The target is a glyoxalase/fosfomycin resistance/dioxygenase domain-containing protein from Bacillaceae, possibly just one domain of it.

Target sequence: MRFHHLGLEVFSIDDSLSFYCGYLQFELEQVLLLGGEKIYFLTNGGLRLELVESKEAPNMHICFEVKEFPANLPADKEYHSYENGWESCFFNNGEGQLIELLKRN

Starting minibinder: GFKPTILGEFDGIELVQVGDYVASTNTEKGNQAFILKAKKENGKFKVKLIYEFEDSSYEEDKEVNSEDELKELFKKSYEEYKKELQ

This is the structural model for those sequences.
């Protein structure tokens, strides 16, 4: 298991890219197109951010890459499969923090 | 500015520019991906191409002198990648 990214849902992708890339000099690492939605990965000093535009209240999550999903994940766990073969599991850690486990296969 | 723009598209893959950085979109499955990353410096593009196959991966570094050359490199490199997948 290793850190993969800090996920940010943002109201404006344009404003967020201006802030992180313009003011904080993050580099564009990758753009994924999943289900018609663009996901922007930015890097700075070993930190990876995932930015996705959302019209709802912005949310944050911390993502760790795993080879296999552990057993006995919290009851609020939600599994997702993506068209690029990635799988995720989202859950709350009991302290108000949203966690993603990512299996890239 | 830093508003994302699309420099070009080939076979459903877009070249997206944010500031001086360019990245290809990736919709390939699993450990099979073609990735183009570039940084614009002094009117040129310093390009990294990443070719991921089921059991191997390799990279190339290139430099091109214009957006048109970048788009041509993208198309040519992607076509070579797709042939190697077959």
């Amino acid at each position: 298991m290793r850190f993969h990214h800090l996920g940010l849902e943002v109201f404006s992708i344009d404003d967020s890219l201006s802030f992180y890339c313009g003011y904080l000099q993050f580099e564009l690492e990758q753009v994924l197109l999943l289900g018609g939605e663009k996901i922007y990965f930015l890097t700075n000093g070993g930190l990876r951010l995932e930015l996705v535009e959302s019209k709802e209240a912005p949310n944050m999550h911390i993502c760790f890459e795993v080879k296999e999903f552990p057993a006995n994940l919290p009851a609020d766990k939600e599994y997702h499969s993506y068209e690029n073969g990635w799988e995720s599991c989202f859950f709350n850690n009991g302290e108000g923090q949203l966690i993603e486990l990512l299996k890239r296969n | 500015g830093f508003k994302p723009t699309i420099l070009g598209e080939f076979d459903g893959i877009e070249l997206v520019q944010v500031g001086d950085y360019v990245a290809s979109t990736n919709t390939e499955k699993g450990n099979q991906a073609f990735i183009l990353k570039a940084k614009k410096e002094n009117g040129k593009f310093k390009v990294k191409l990443i070719y991921e196959f089921e059991d191997s991966s390799y990279e190339e570094d290139k430099e091109v002198n214009s957006e048109d050359e970048l788009k041509e490199l993208f198309k040519k490199s992607y076509e070579e990648y797709k042939k190697e997948l077959q």

Every structure here, and the effect of every substitution, is inferred from computational prediction rather than measured.

What does T27V + N31Y do to the starting binder? Strand residue T27 rests against target L33, and loop residue N31 hydrogen-bonds to the backbone of target N105.

Prediction: The pair is tolerated, ranking about level, and the starting design remains the parent. V27 finds no lasting partner, while Y31 lies against target R104 and N105. Binder N26 also loses target L32, so gains and losses may cancel.

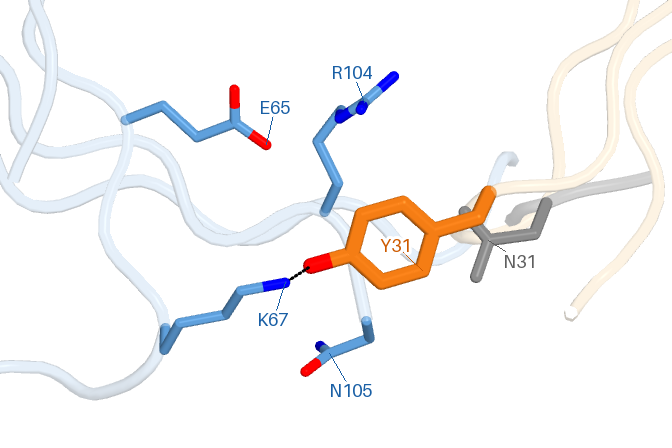
N31Y near target E65, K67, R104 and N105, with the old side chain gray, the new one orange and target residues blue. Each close-up shows one of several predicted models, with close polar atoms joined by dashes; the text counts only contacts that most of the models share.

How does the binder take I6E + V16L? I6, on the first strand, only grazes target K38, while V16, on the second, sits against target V31 and K38.

Prediction: This candidate ranks lower and is dropped. It has no reliable docked position, so contacts cannot explain the result. A charge replacing a hydrophobic strand residue, or a longer side chain at 16, might disturb the binder's sheet.

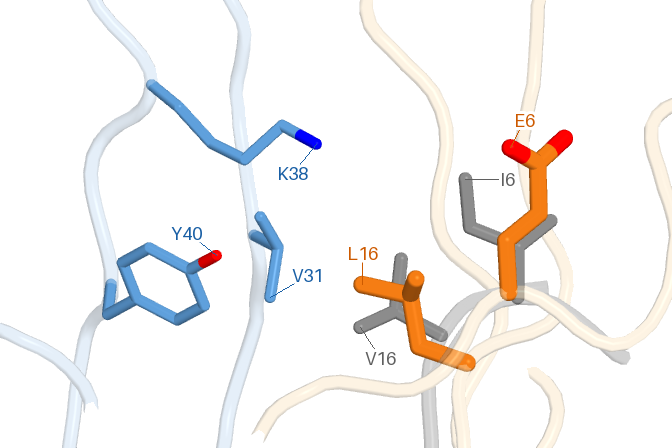
V16L and I6E, shown with target V31, K38 and Y40.

And I6L + N31K? I6 has its faint contact with target K38, and N31 its hydrogen bond to target N105.

Prediction: The combination is very damaging, and the parent stays. Again the model cannot place the binder with confidence. Lysine could be repelled by nearby target R104, but both candidates that alter I6 lose their pose, so either substitution may be responsible.

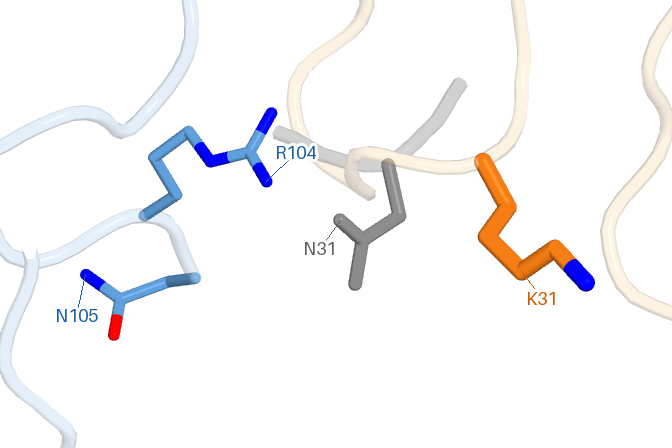
N31K beside target R104 and N105.

What follows from N26V + K37R? N26, on the third strand, pairs its backbone with target V31 and touches target L32. K37, on the fourth, just brushes target E29.

Prediction: The candidate ranks higher and becomes the parent. V26 has no consistent target contact, but R37 lies along target E29 and hydrogen-bonds to its backbone. Arginine's broad, positive tip plausibly suits this acidic stretch, and valine favors strand structure, though their contributions cannot be separated.

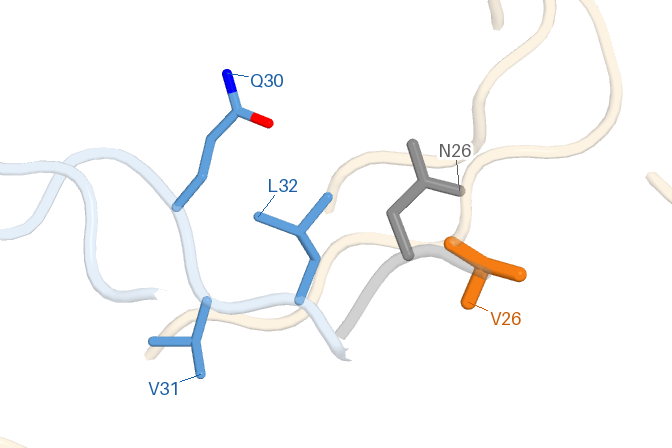
N26V with target Q30, V31 and L32.

Where does Y21E + K29I leave the design? On the third strand, Y21 covers target E27 and L28 and hydrogen-bonds to the former, while K29 hardly reaches target N84.

Prediction: It falls below the parent and is set aside. E21 still touches both target residues and bonds to the L28 backbone, I29 stays marginal, and binder A23 loses target Q30. Replacing an aromatic ring with a negative charge beside target E27 is the likely cost.

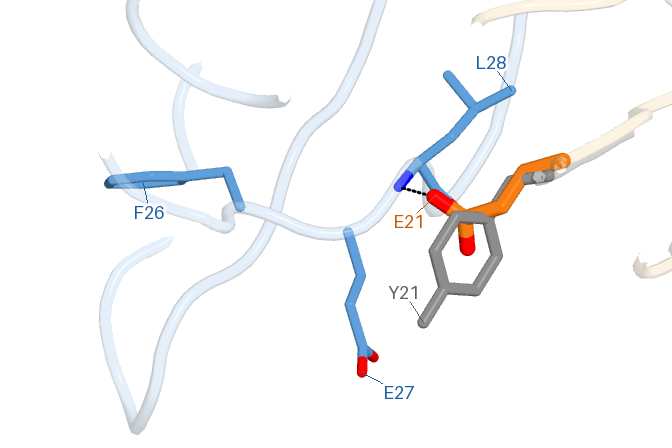
Y21E next to target F26, E27 and L28.

What about A23L + K29N? The methyl group of strand residue A23 nestles against target L28 and Q30, and K29 skims target N84.

Prediction: These substitutions are damaging and are not kept. L23 adds target E29 to its contacts, while N29 remains at the fringe. However, binder V16 loses target V31, and binder R37 no longer lies against target E29. Leucine may be wedging its neighbors away from the surface.

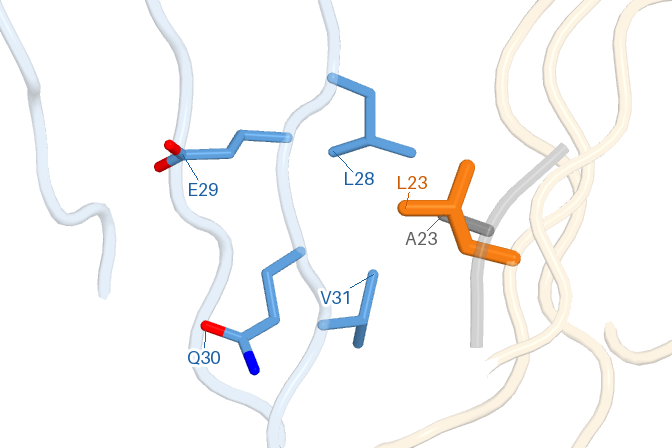
A23L among target L28, E29, Q30 and V31.

How does Y21W + T27V compare with the parent? Y21 lies over target E27 and L28, with a hydrogen bond to E27. T27 now touches target N84 and W86, with a hydrogen bond to N84.

Prediction: The pair is advantageous and is carried forward. W21 and V27 keep the same neighbors without those hydrogen bonds, and binder N31 gains a backbone bond with target R104. A broader ring over target L28 and a nonpolar group beside target W86 may both improve burial. T27V brought no net gain in its earlier pairing, so its own share is uncertain.

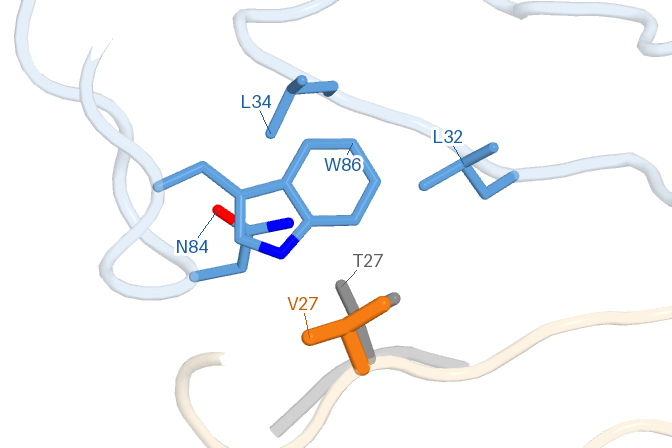
T27V with target L32, L34, N84 and W86.

What happens with V18I + E28S? V18, on the second strand, fits against target L17, C21 and L28. Binder E28, on the third, makes only passing contact with target N84.

Prediction: The parent ranks higher and is retained. I18 trades target C21 for Y40, and S28 hydrogen-bonds to target N84. Some contacts appear elsewhere, but binder V16 loses target V31, while binder A23 and the T25 hydrogen bond both let go of target Q30. The extra carbon at 18 may shift the sheet out of its best fit.

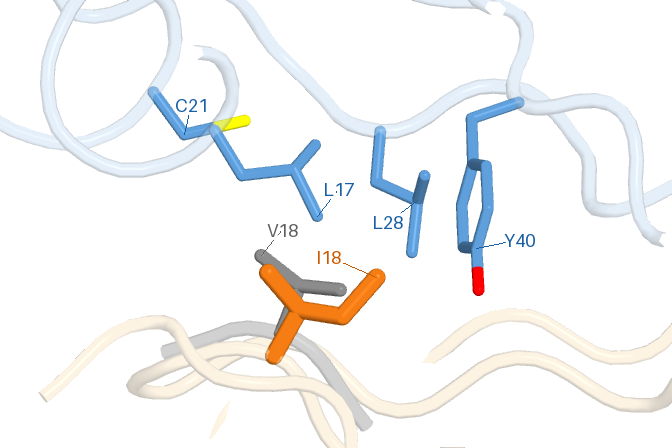
V18I amid target L17, C21, L28 and Y40.

What is the effect of V22I + V27F, both on the third strand? V22 lightly touches target L28, and V27 leans on target N84 and W86.

Prediction: A large drop in rank leaves the parent in place. I22 has no stable contact, while F27 reaches target L32 as well as N84 and W86. Binder T25 loses target L32, V18 loses target C21, and G30 loses its backbone bond to target W86. The ring may crowd this corner, although I22 could also contribute.

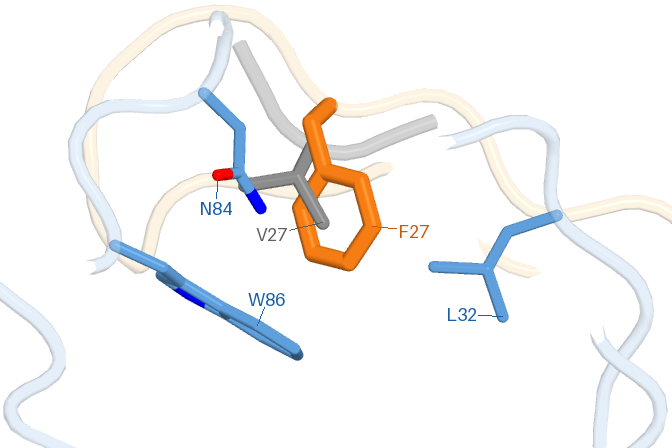
V27F against target L32, N84 and W86.

How does N31Y + Q32N fare? N31 shares a backbone hydrogen bond with target R104, and Q32, at the start of the fourth strand, has no regular target partner.

Prediction: This pair is advantageous, giving a new parent. Y31 hydrogen-bonds to target E65 and lies against target R104, while N32 stays off the interface. The loop resettles: the binder's E28 backbone bonds to target N84, G30 switches from target N84 to N105, and V27 from target N84 to L32. Tyrosine seems able to serve both the acid and the arginine here. It made no bond to E65 in its earlier candidate, so N32 or the intervening substitutions may help position it.

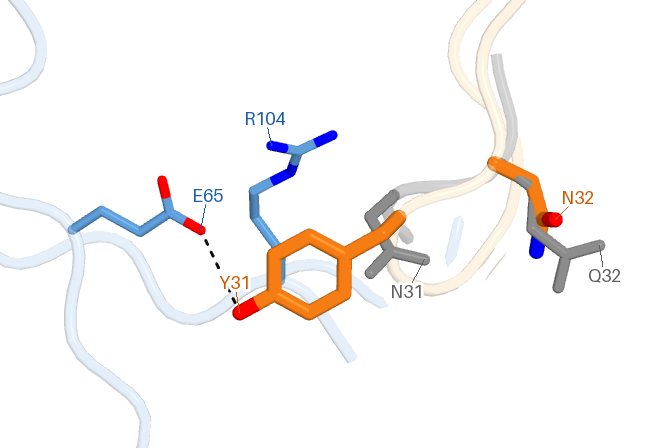
N31Y and Q32N, shown with target E65 and R104.

What does Y31D + R37K do? Y31 spans target E65 and R104, while R37 forms a salt bridge with target E27 and rests on target E29.

Prediction: The candidate ranks far lower and is discarded. D31 merely grazes target N105, and K37 keeps the salt bridge but not the E29 contact. The binder's loop region also loses backbone bonds to target N84, W86 and N105, though G30 regains one with N84. Aspartate is probably too short and too acidic to replace tyrosine near target E65.

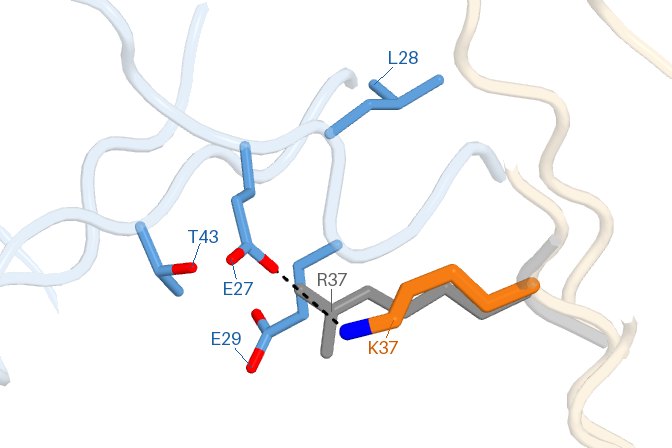
R37K near target E27, L28, E29 and T43.

And how about W21R + Y31N? W21 covers target E27 and L28, and Y31 engages target E65 and R104.

Prediction: Together they are strongly damaging, so neither is adopted. R21 forms a salt bridge with target E27 but leaves L28, and N31 bonds to target N105 instead of E65. The loop region again sheds backbone bonds to target N84, W86 and N105. The new charge pair apparently cannot make up for removing two aromatic side chains.

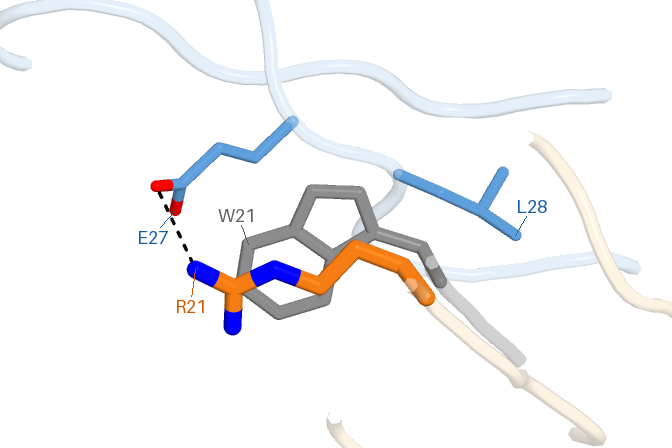
W21R beside target E27 and L28.

Where does F2Y + A23L rank? F2, in the N-terminal loop, lies on a target helix at L17, S18, C21 and G22. A23 sits against target L28 and Q30.

Prediction: Lower than the parent, which stays. Y2 keeps all those helix contacts, while L23 exchanges target Q30 for V31. Binder W21 comes away from target E27 and L28, and binder T25 loses its bond to target Q30. Both A23L candidates displace neighbors, which suggests crowding at 23 and leaves the effect of Y2 unclear.

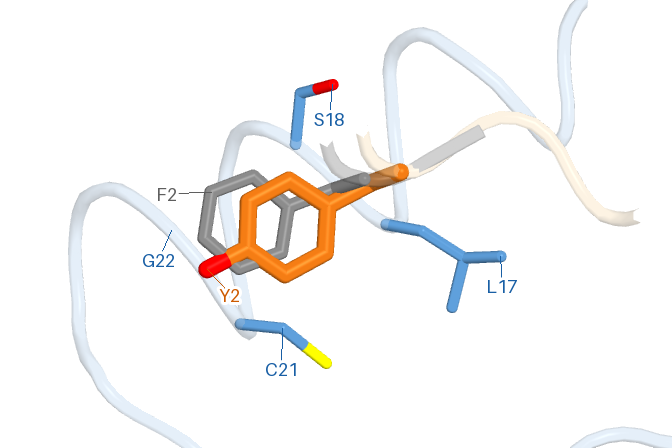
F2Y over target L17, S18, C21 and G22.

What comes of V22L + K29D? Both positions are peripheral: V22 brushes target L28, and K29 brushes target N84 and N105.

Prediction: The rank falls sharply, and the candidate is dropped. L22 remains marginal and D29 has no persistent contact, so direct contacts explain little. Binder V27 loses target L32, and the backbone bonds to target N84 and N105 disappear, hinting at a change in the shape of the strand and loop.

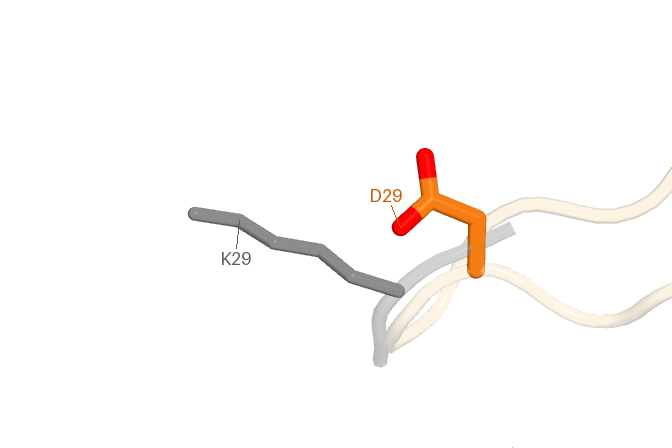
K29D, with the parent binder overlaid on the candidate's pose and no target residue near enough to draw.

How does the binder respond to Y31N + K62Y? Y31 bonds to target E65 and lies against target R104, whereas K62, on the sixth strand, has no regular contact with the target.

Prediction: The pair is damaging, and the parent is kept. N31 scarcely reaches target R104, the binder's E28 backbone releases target N84, and Y62 stays off the interface. This is the clearest sign that Y31 matters, although an indirect effect of Y62 remains possible.

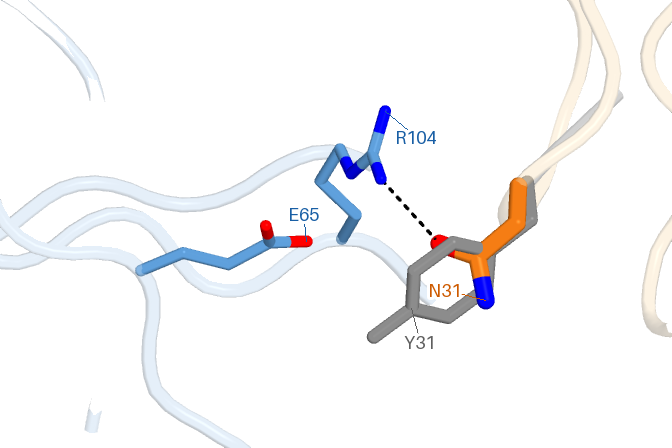
Y31N with target E65 and R104.

What does V16P + R37Q bring? V16 touches target V31, and R37 pairs with the charge of target E27 while lying against target E29.

Prediction: The candidate ranks lower and is not kept. P16 still touches target V31, and Q37 hydrogen-bonds to target E27 and the L28 backbone. Farther off, binder V27 and G30 return to target N84, leaving L32 and N105. Glutamine gives up the salt bridge and proline lacks the backbone NH used in strand pairing, so either could be the cause.

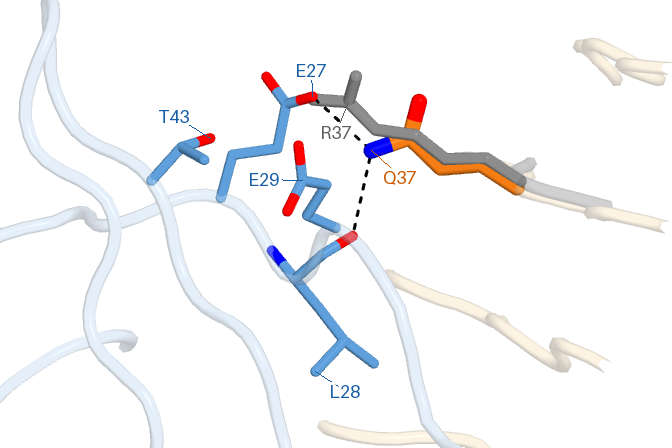
R37Q near target E27, L28, E29 and T43.

The best design overall carries Y21W + N26V + T27V + N31Y + Q32N + K37R. It ranks far higher than the start, with a confidently predicted interface.

Final sequence: GFKPTILGEFDGIELVQVGDWVASTVVEKGYNAFILRAKKENGKFKVKLIYEFEDSSYEEDKEVNSEDELKELFKKSYEEYKKELQ

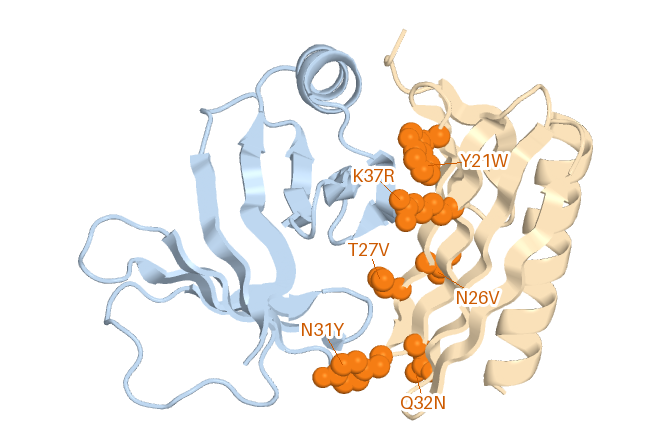
The final complex, with the target pale blue, the binder pale orange and side chains that differ from the start as orange spheres.

What, then, does this target want from a binder? The predictions favor nonpolar cover for target L17, C21, L28 and Y40, supplied by binder F2, P4 and V18, with an aromatic residue at 21 over target E27 and L28. Along the target strand, they favor compact side chains: V16 against target V31, A23 beside target L28 and Q30, T25 bonding to target Q30 and the V31 backbone, and V27 against target L32 and W86.

At the edges, they favor tyrosine at 31 for target E65 and R104, and arginine at 37 for target E27 and E29. Binder E14 keeps its salt bridge with target K38, and the backbones of binder E28 and G30 hold target N84, W86 and N105.

The predictions disfavor extra bulk at 16, 18, 22, 23 and 27, charge at 21, and the loss of Y31 or R37. Every candidate altering I6 or K29 also ranks lower, despite their faint target contacts. Because all substitutions come in pairs, these preferences are inferences, and they are firmest where different pairings agree.